The target is the protein required for attachment to host cells, from Bacteroidota.

Target sequence: MKTEKKLGIWMDHSTANLMEFTSDPIDIKPIESAFNHDPKADASGGSENEMHNKEQHNEAGYYKKLGTIIKEYNEVVLFGPTNAKVELFNLLKADHAYAGIKFEIMPSDKMTDNQQHAFVRAHFSRNQL

Starting antibody Fv, numbered sequentially along each chain: VH: QVQLQESGPGLVKPSETLSLTCTVSGFSVGDASWHWVRQAPGKGLEWLGVIFSDGDTHYNTPFTSRLTISVDTSKNQFSLKLSSVTAADTAVYYCARSDNTALDHWGQGTLVTVSS VL: EIVLTQSPDFQSVTPKEKVTITCRASQSIFKALHWYQQKPDQSPKLLIKHASTLHSGIPSRFSGSGSGTDFTLTINSLEAEDAATYYCQQFLLTYKTFGQGTKLEIK

Backbone model:
Amino acid sequence: MKTEKKLGIWMDHSTANLMEFTSDPIDIKPIESAFNHDPKADASGGSENEMHNKEQHNEAGYYKKLGTIIKEYNEVVLFGPTNAKVELFNLLKADHAYAGIKFEIMPSDKMTDNQQHAFVRAHFSRNQL
Amino acid sequence: QVQLQESGPGLVKPSETLSLTCTVSGFSVGDASWHWVRQAPGKGLEWLGVIFSDGDTHYNTPFTSRLTISVDTSKNQFSLKLSSVTAADTAVYYCARSDNTALDHWGQGTLVTVSS
Amino acid sequence: EIVLTQSPDFQSVTPKEKVTITCRASQSIFKALHWYQQKPDQSPKLLIKHASTLHSGIPSRFSGSGSGTDFTLTINSLEAEDAATYYCQQFLLTYKTFGQGTKLEIK
């Protein structure tokens, strides 16, 4: 077994901030959802039904990108304000490729980047003692 | 220490707008998330909504068309406006601070009665 | 919609007894549950965070447990000052839900 790799992901349906836990420092590597891109880009409009269907297709792509990155890790904490974290967890839990990965779901409301870093550091640091 | 105090009219007529202010002392209103919770006489707690430090809001579903929460950083206050009130909106209204998800500081509450 | 159902609604209790209050969620909320205490004519007070973590300044006779859908608040050796209404609150999502409350009165 190689080095234990630990990842914190703060996410909603729009953005996922990926924070690889190392000794120091923690880097944030954001991933944006294509279906929740800049409101200016989406302001050109379409019907509510057309936007809803487009969001569903982009949501699958968004979770697929996250899954590809998550495969490289042994332990992952998903946190954030929306059901996106639960949706991702349920998707990956159903896939045997992820069976060896320890997932934790941690609820949080909206956080600044500094708060997200502090959360990830605190979460994984208790396991190093 | 951090203190929260609700203020506003205790009586509001049906169909009018209920307006309350929470004055925060001992802490900057711009550095936390702020909630409104109400409690009808003899009933349980009902969460109304939150305003985050960046100004974003999220409201309980039944209130999304009637509720506005806002912040005035110059006065260190946040406020609630609930439009089109009925007798069902009679309650004690609490303001609260969260450290993220936990409501760790509460105001004393203020009773608002909706009556003709 | 996440609904929290507490049991019992009301309980008459004797000092020094062990008291158990339950909260049941309509779907899994993992450990996303807080407990609050509200004494008569007072504001709610945060008691337990994240199902089991005692908030600062809360006596150790209080404890919380559970995950998923079933949660328990326990008061070991009840004191008279613990007469209050207790609320569970889910925080899985930004939208918050409270249980209906459990009222404890001293016999």

None of these binders was made or assayed; their structures and the effects on binding are all predictions.

## Round 1: light 91

The light-chain mutation p.Phe91Met, in CDR-L3, leaves predicted binding about the same. The phenylalanine ring rests against target Pro107, whereas the flexible methionine only grazes Pro107 and Asp109. Heavy Asn100 loses its contacts with target Ser108 and Asp109, but heavy Ser33 and Ser98 reach Asp109, and heavy Asp31 hydrogen-bonds to target Gln115. These gains may offset the losses. The starting design remains the running best.

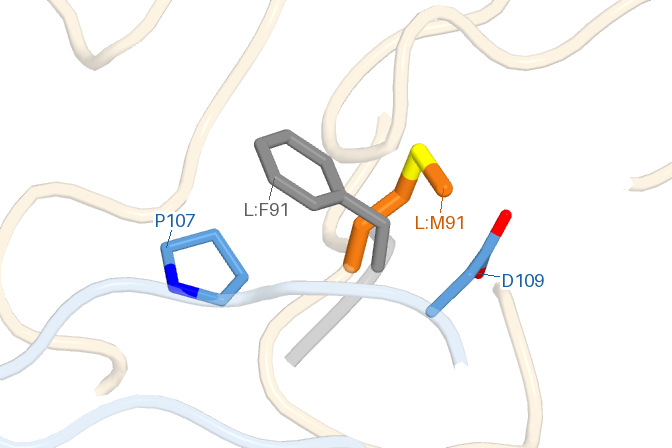
Light p.Phe91Met, with the old side chain in gray, the new one in orange, and target Pro107 and Asp109 in blue. These views use one predicted model apiece and draw its polar contacts as dashes; the text counts only contacts that most of the models share.

## Round 2: light 94

Light p.Thr94Glu, also in CDR-L3, ranks level with the running best and is not kept. Both residues make a backbone-to-backbone hydrogen bond with target Pro81. Glutamate trades threonine's side-chain hydrogen bond to that backbone for packing against target Pro81 and Thr82, apparently an even exchange. Heavy Ser98 replaces heavy Asn100 as a partner of target Asp109.

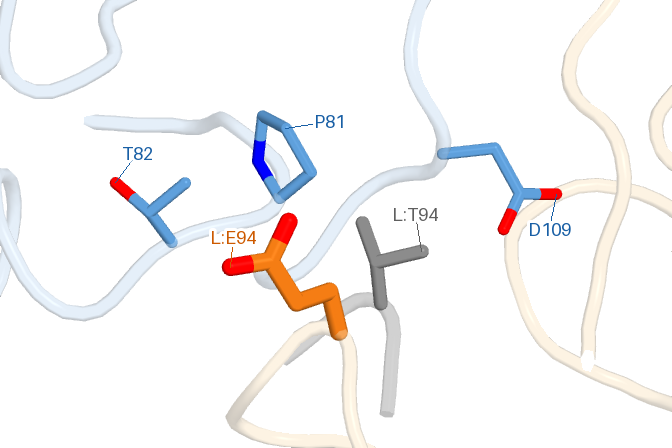
Light p.Thr94Glu with target Pro81, Thr82 and Asp109.

## Round 3: light 32

In CDR-L1, light p.Ala32Leu is predicted to weaken binding greatly and is discarded. Alanine's methyl group sits against target Pro107. The leucine variant cannot be placed reliably on the target, which suggests that there is too little room here for a larger side chain.

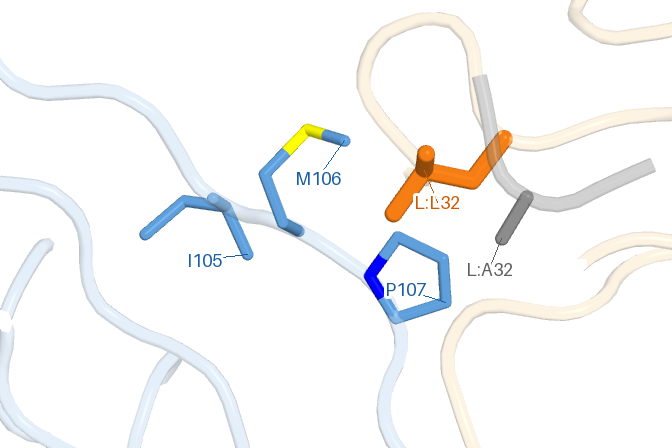
Light p.Ala32Leu with target Ile105, Met106 and Pro107.

## Round 4: light 93

Light p.Leu93Ile, in CDR-L3, ranks better and becomes the running best. Both isomers lie against target Thr82 and Asn83, and elsewhere heavy Asn100 loses its hydrogen bond to the backbone of target Lys110. The contacts therefore do not explain the gain. Isoleucine branches closer to the main chain and may steady the loop.

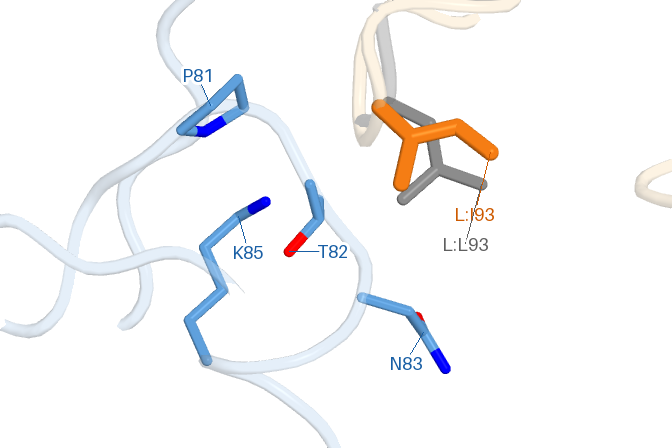
Light p.Leu93Ile with target Pro81, Thr82, Asn83 and Lys85.

## Round 5: light 93

With light p.Ile93Lys, predicted binding is essentially unchanged. Lysine still meets target Thr82 and Asn83, probably through the hydrocarbon part of its side chain, although light Leu92 loses contact with target Val86. The position appears to tolerate a charge. Ile93 stays.

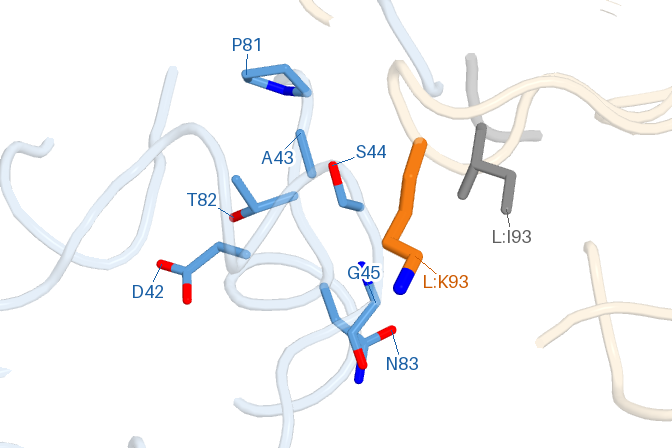
Light p.Ile93Lys with target Asp42 to Gly45 and Pro81 to Asn83.

## Round 6: light 94

Light p.Thr94Glu, now made beside Ile93, is predicted to strengthen binding and joins the running best. Glutamate keeps the main-chain bond with target Pro81, lies against Thr82, and hydrogen-bonds to the backbone of Asn83, a bond absent in round 2. Heavy Thr101 gains contacts with target Pro107 and Asp109, and heavy Ser98 bonds to Asp109, although some other contacts lapse. Only light 93 distinguishes this variant from that of round 2, so isoleucine may position the carboxylate to reach the target backbone. A mutation's value can depend on its neighbor.

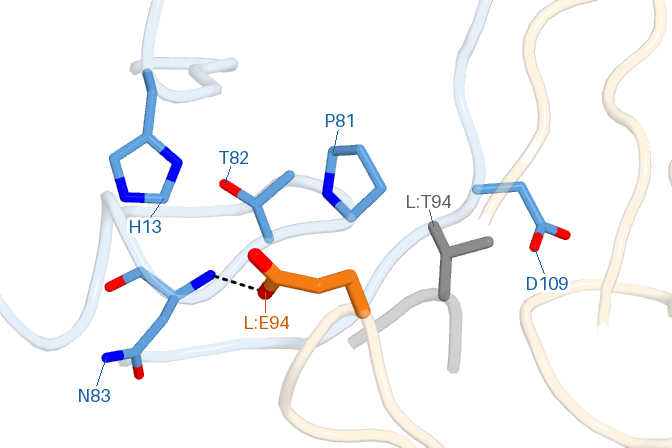
Light p.Thr94Glu with target His13, Pro81, Thr82, Asn83 and Asp109.

## Round 7: heavy 101 and light 94

Combining heavy p.Thr101Gly, in CDR-H3, with light p.Glu94Thr gives a far poorer predicted binder, and neither is kept. Lacking a side chain, glycine gives up threonine's packing against target Pro107 and Ser108, and the backbone hydrogen bond to Asp109 also goes. The light-chain reversion removes the bond to target Asn83. Undoing round 6 should account for some of the loss, and its size suggests that glycine contributes too.

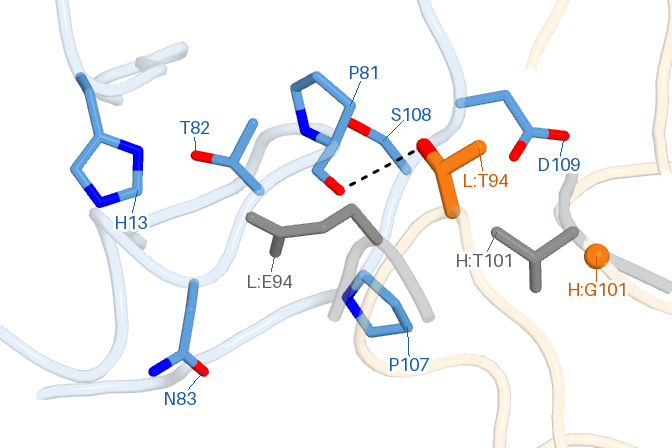
Heavy p.Thr101Gly and light p.Glu94Thr with target Pro81 to Asn83 and Pro107 to Asp109.

## Round 8: heavy 58 and light 92

Heavy p.His58Asn, in CDR-H2, and light p.Leu92Val, in CDR-L3, together rank far worse and are dropped. In the running best, the histidine brushes target Pro81 and Thr82, while the leucine covers target Val86 and hydrogen-bonds through its backbone to Lys85. The variant yields no dependable model of the complex. The shorter valine may fail to reach Val86, but neither mutation can be singled out.

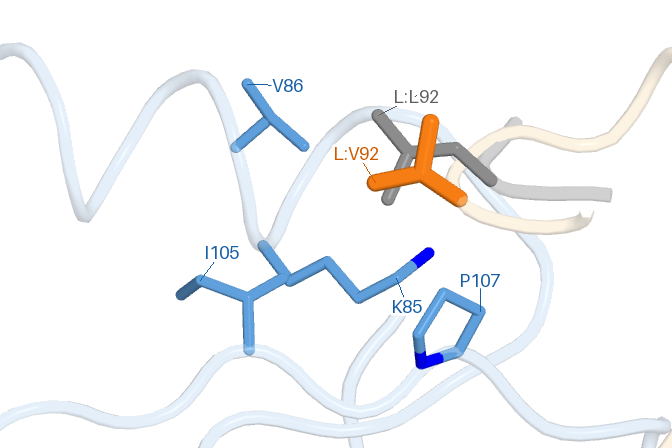
Light p.Leu92Val with target Lys85, Val86, Ile105 and Pro107.

## Round 9: heavy 101

Heavy p.Thr101Trp is predicted to weaken binding sharply, so the running best stands. Threonine fits against target Pro107 and Ser108 while its backbone bonds to Asp109. With tryptophan, no convincing bound arrangement emerges; the rigid indole is probably too large for this space.

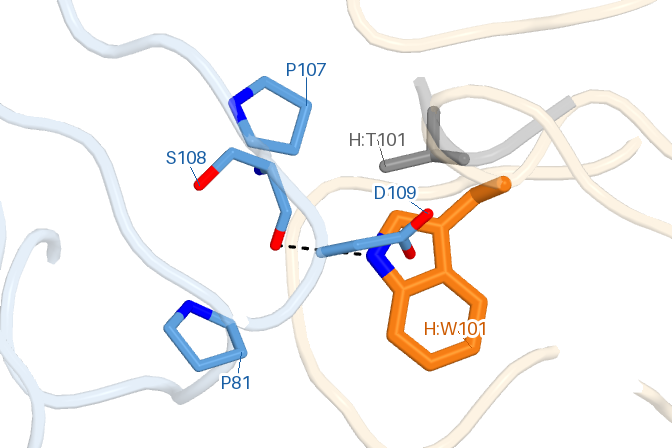
Heavy p.Thr101Trp with target Pro81, Pro107, Ser108 and Asp109.

## Round 10: heavy 58

The heavy p.His58Ser variant ranks much worse and is set aside. Histidine only skims target Pro81 and Thr82, and serine makes no lasting contact. However, light Glu94 also loses its packing against target Thr82 and its bond to Asn83. Histidine may therefore hold the glutamate in place, mattering more than its own slight contacts imply.

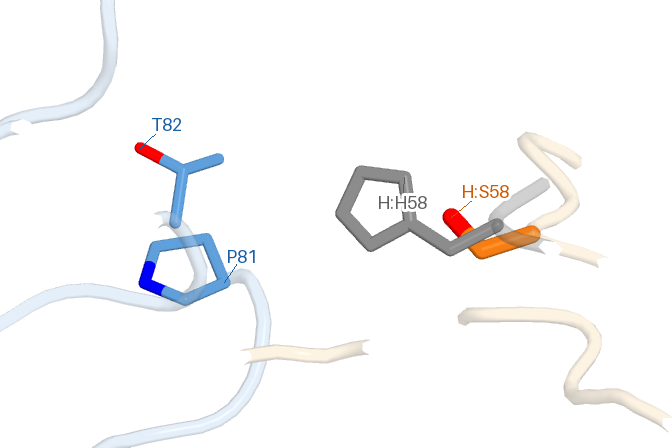
Heavy p.His58Ser with target Pro81 and Thr82.

## Round 11: light 96

A charge reversal in CDR-L3, light p.Lys96Asp, produces a much poorer predicted binder and is rejected. Its placement on the target is uncertain. The lysine merely grazes target Pro81 in the running best, but it forms a salt bridge with target Asp109 in the starting design. An aspartate here could repel that nearby carboxylate.

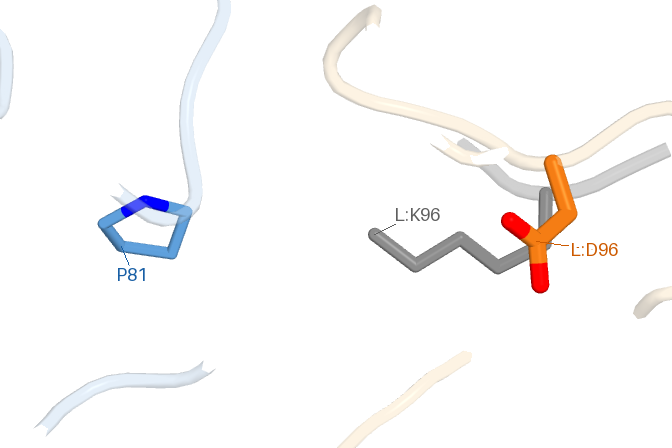
Light p.Lys96Asp with target Pro81.

## Round 12: light 94

Light p.Glu94Arg ranks far worse, and glutamate is retained. Arginine preserves the main-chain bond with target Pro81 and leans against that residue, but loses the contacts with Thr82 and Asn83. Its side chain donates hydrogen bonds and so probably cannot replace a carboxylate that accepts one from the backbone. The heavy Ser98 and Thr101 contacts gained in round 6 also disappear.

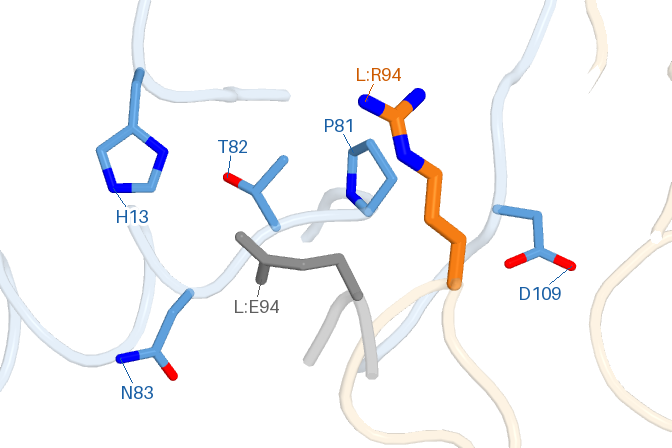
Light p.Glu94Arg with target His13, Pro81, Thr82, Asn83 and Asp109.

## Round 13: heavy 101

Heavy p.Thr101Asn is predicted to weaken binding and is not carried forward. Asparagine keeps the backbone bond to target Asp109 and adds a side-chain bond, but gives up packing against Pro107 and Ser108. Heavy Phe52 and Ser98 also lose touch with Asp109. The added polar contact seems insufficient to repay these losses.

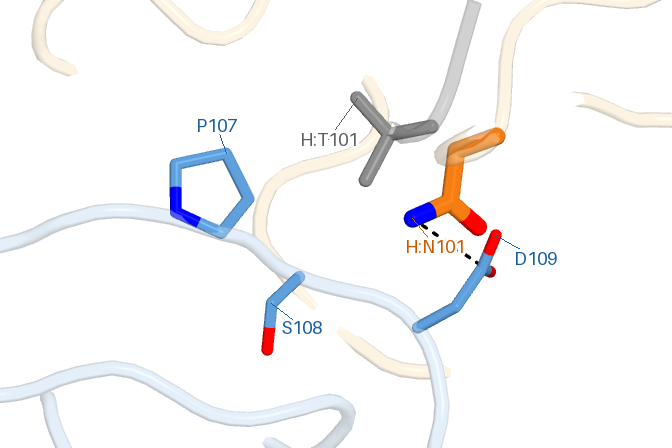
Heavy p.Thr101Asn with target Pro107, Ser108 and Asp109.

## Round 14: heavy 52

In CDR-H2, heavy p.Phe52Gln makes no clear difference to the ranking, and phenylalanine stays. The ring lies against target Asp109 and Lys110. Glutamate still contacts Lys110 and hydrogen-bonds to its backbone, while heavy Ser33 takes up packing against Asp109. Together these may compensate for the missing ring.

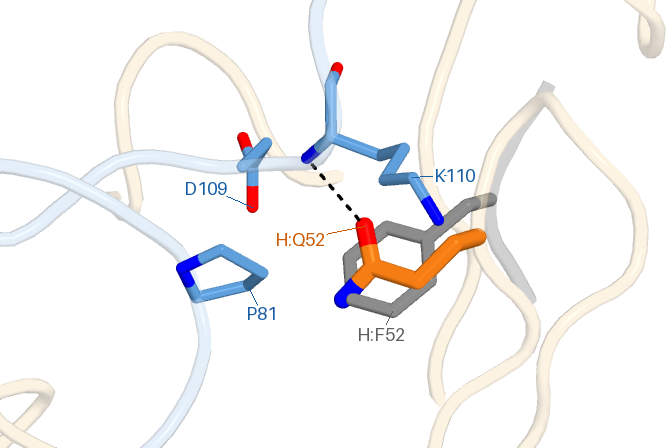
Heavy p.Phe52Gln with target Pro81, Asp109 and Lys110.

## Round 15: heavy 33

Heavy p.Ser33Arg, in CDR-H1, gives a far poorer predicted binder and is discarded. Serine scarcely reaches target Asp109, whereas arginine presses against it and bonds to the backbone of Lys110. The light chain gains contacts too. Yet heavy Asp54, Ser98 and Thr101 lose contacts with target Lys110, Asp109 and Pro107, respectively. The long, positive side chain may displace neighbors whose interactions are worth more than its own.

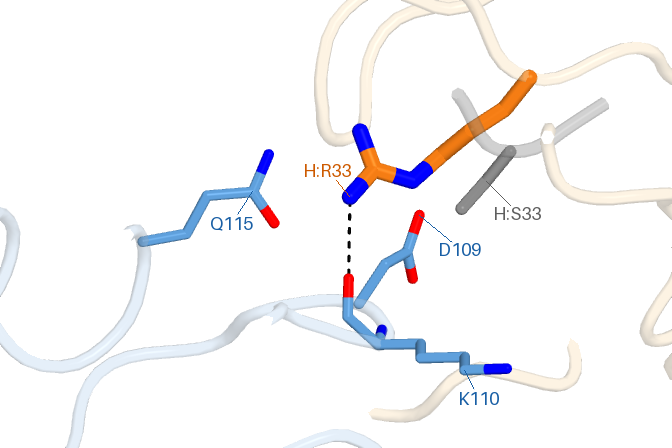
Heavy p.Ser33Arg with target Asp109, Lys110 and Gln115.

## Round 16: heavy 101 and light 91

Together, heavy p.Thr101Ile and light p.Phe91Val are predicted to strengthen binding, and both enter the running best. Isoleucine, branched like threonine but wholly nonpolar, keeps the contacts with target Pro107 and Ser108 and the backbone bond to Asp109, and adds packing against Asp109. Valine settles against target Pro107, which phenylalanine only brushes in the preceding running best. A closer hydrophobic fit is plausible, though the gain cannot be assigned to either mutation alone.

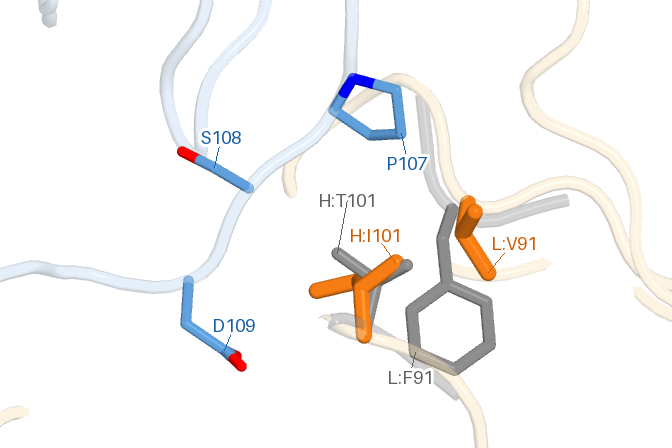
Heavy p.Thr101Ile and light p.Phe91Val with target Pro107, Ser108 and Asp109.

## What the target wants

The best design overall carries heavy p.Thr101Ile and light p.Phe91Val, p.Leu93Ile and p.Thr94Glu. It ranks far better than the start, and its interface is predicted with confidence.

Final sequence: VH: QVQLQESGPGLVKPSETLSLTCTVSGFSVGDASWHWVRQAPGKGLEWLGVIFSDGDTHYNTPFTSRLTISVDTSKNQFSLKLSSVTAADTAVYYCARSDNIALDHWGQGTLVTVSS VL: EIVLTQSPDFQSVTPKEKVTITCRASQSIFKALHWYQQKPDQSPKLLIKHASTLHSGIPSRFSGSGSGTDFTLTINSLEAEDAATYYCQQVLIEYKTFGQGTKLEIK

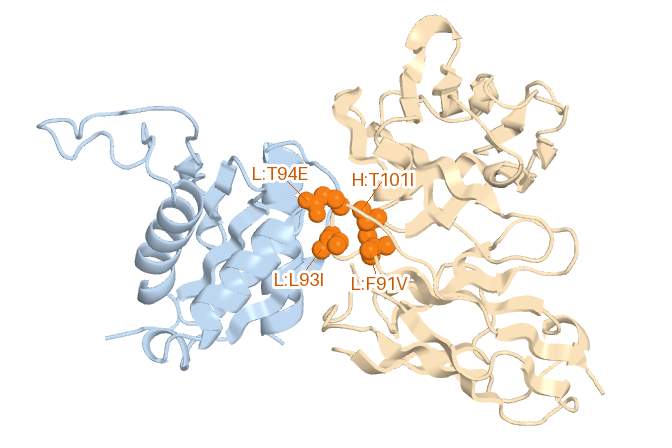
The final complex, with the target in pale blue, the binder in pale orange, and side chains that differ from the start as orange spheres.

Around target Pro107, the predictions favor compact nonpolar side chains: alanine at light 32, and isoleucine at heavy 101 paired with valine at light 91. Light Phe30 extends this hydrophobic surface to target Phe89 and Ile105, and light Leu92 to target Val86.

Along the target loop from Pro81 to Asn83, they favor glutamate at light 94, with isoleucine beside it at light 93 and histidine retained at heavy 58. Target Lys110 is met by the negative charges of heavy Asp54 and Asp56, which are not varied here, and by either phenylalanine or glutamine at heavy 52.

The predictions disfavor added bulk at light 32, tryptophan or asparagine at heavy 101, serine at heavy 58, arginine at heavy 33 or light 94, and aspartate at light 96. Overall, they favor side chains that fit closely while preserving the interactions of their neighbors.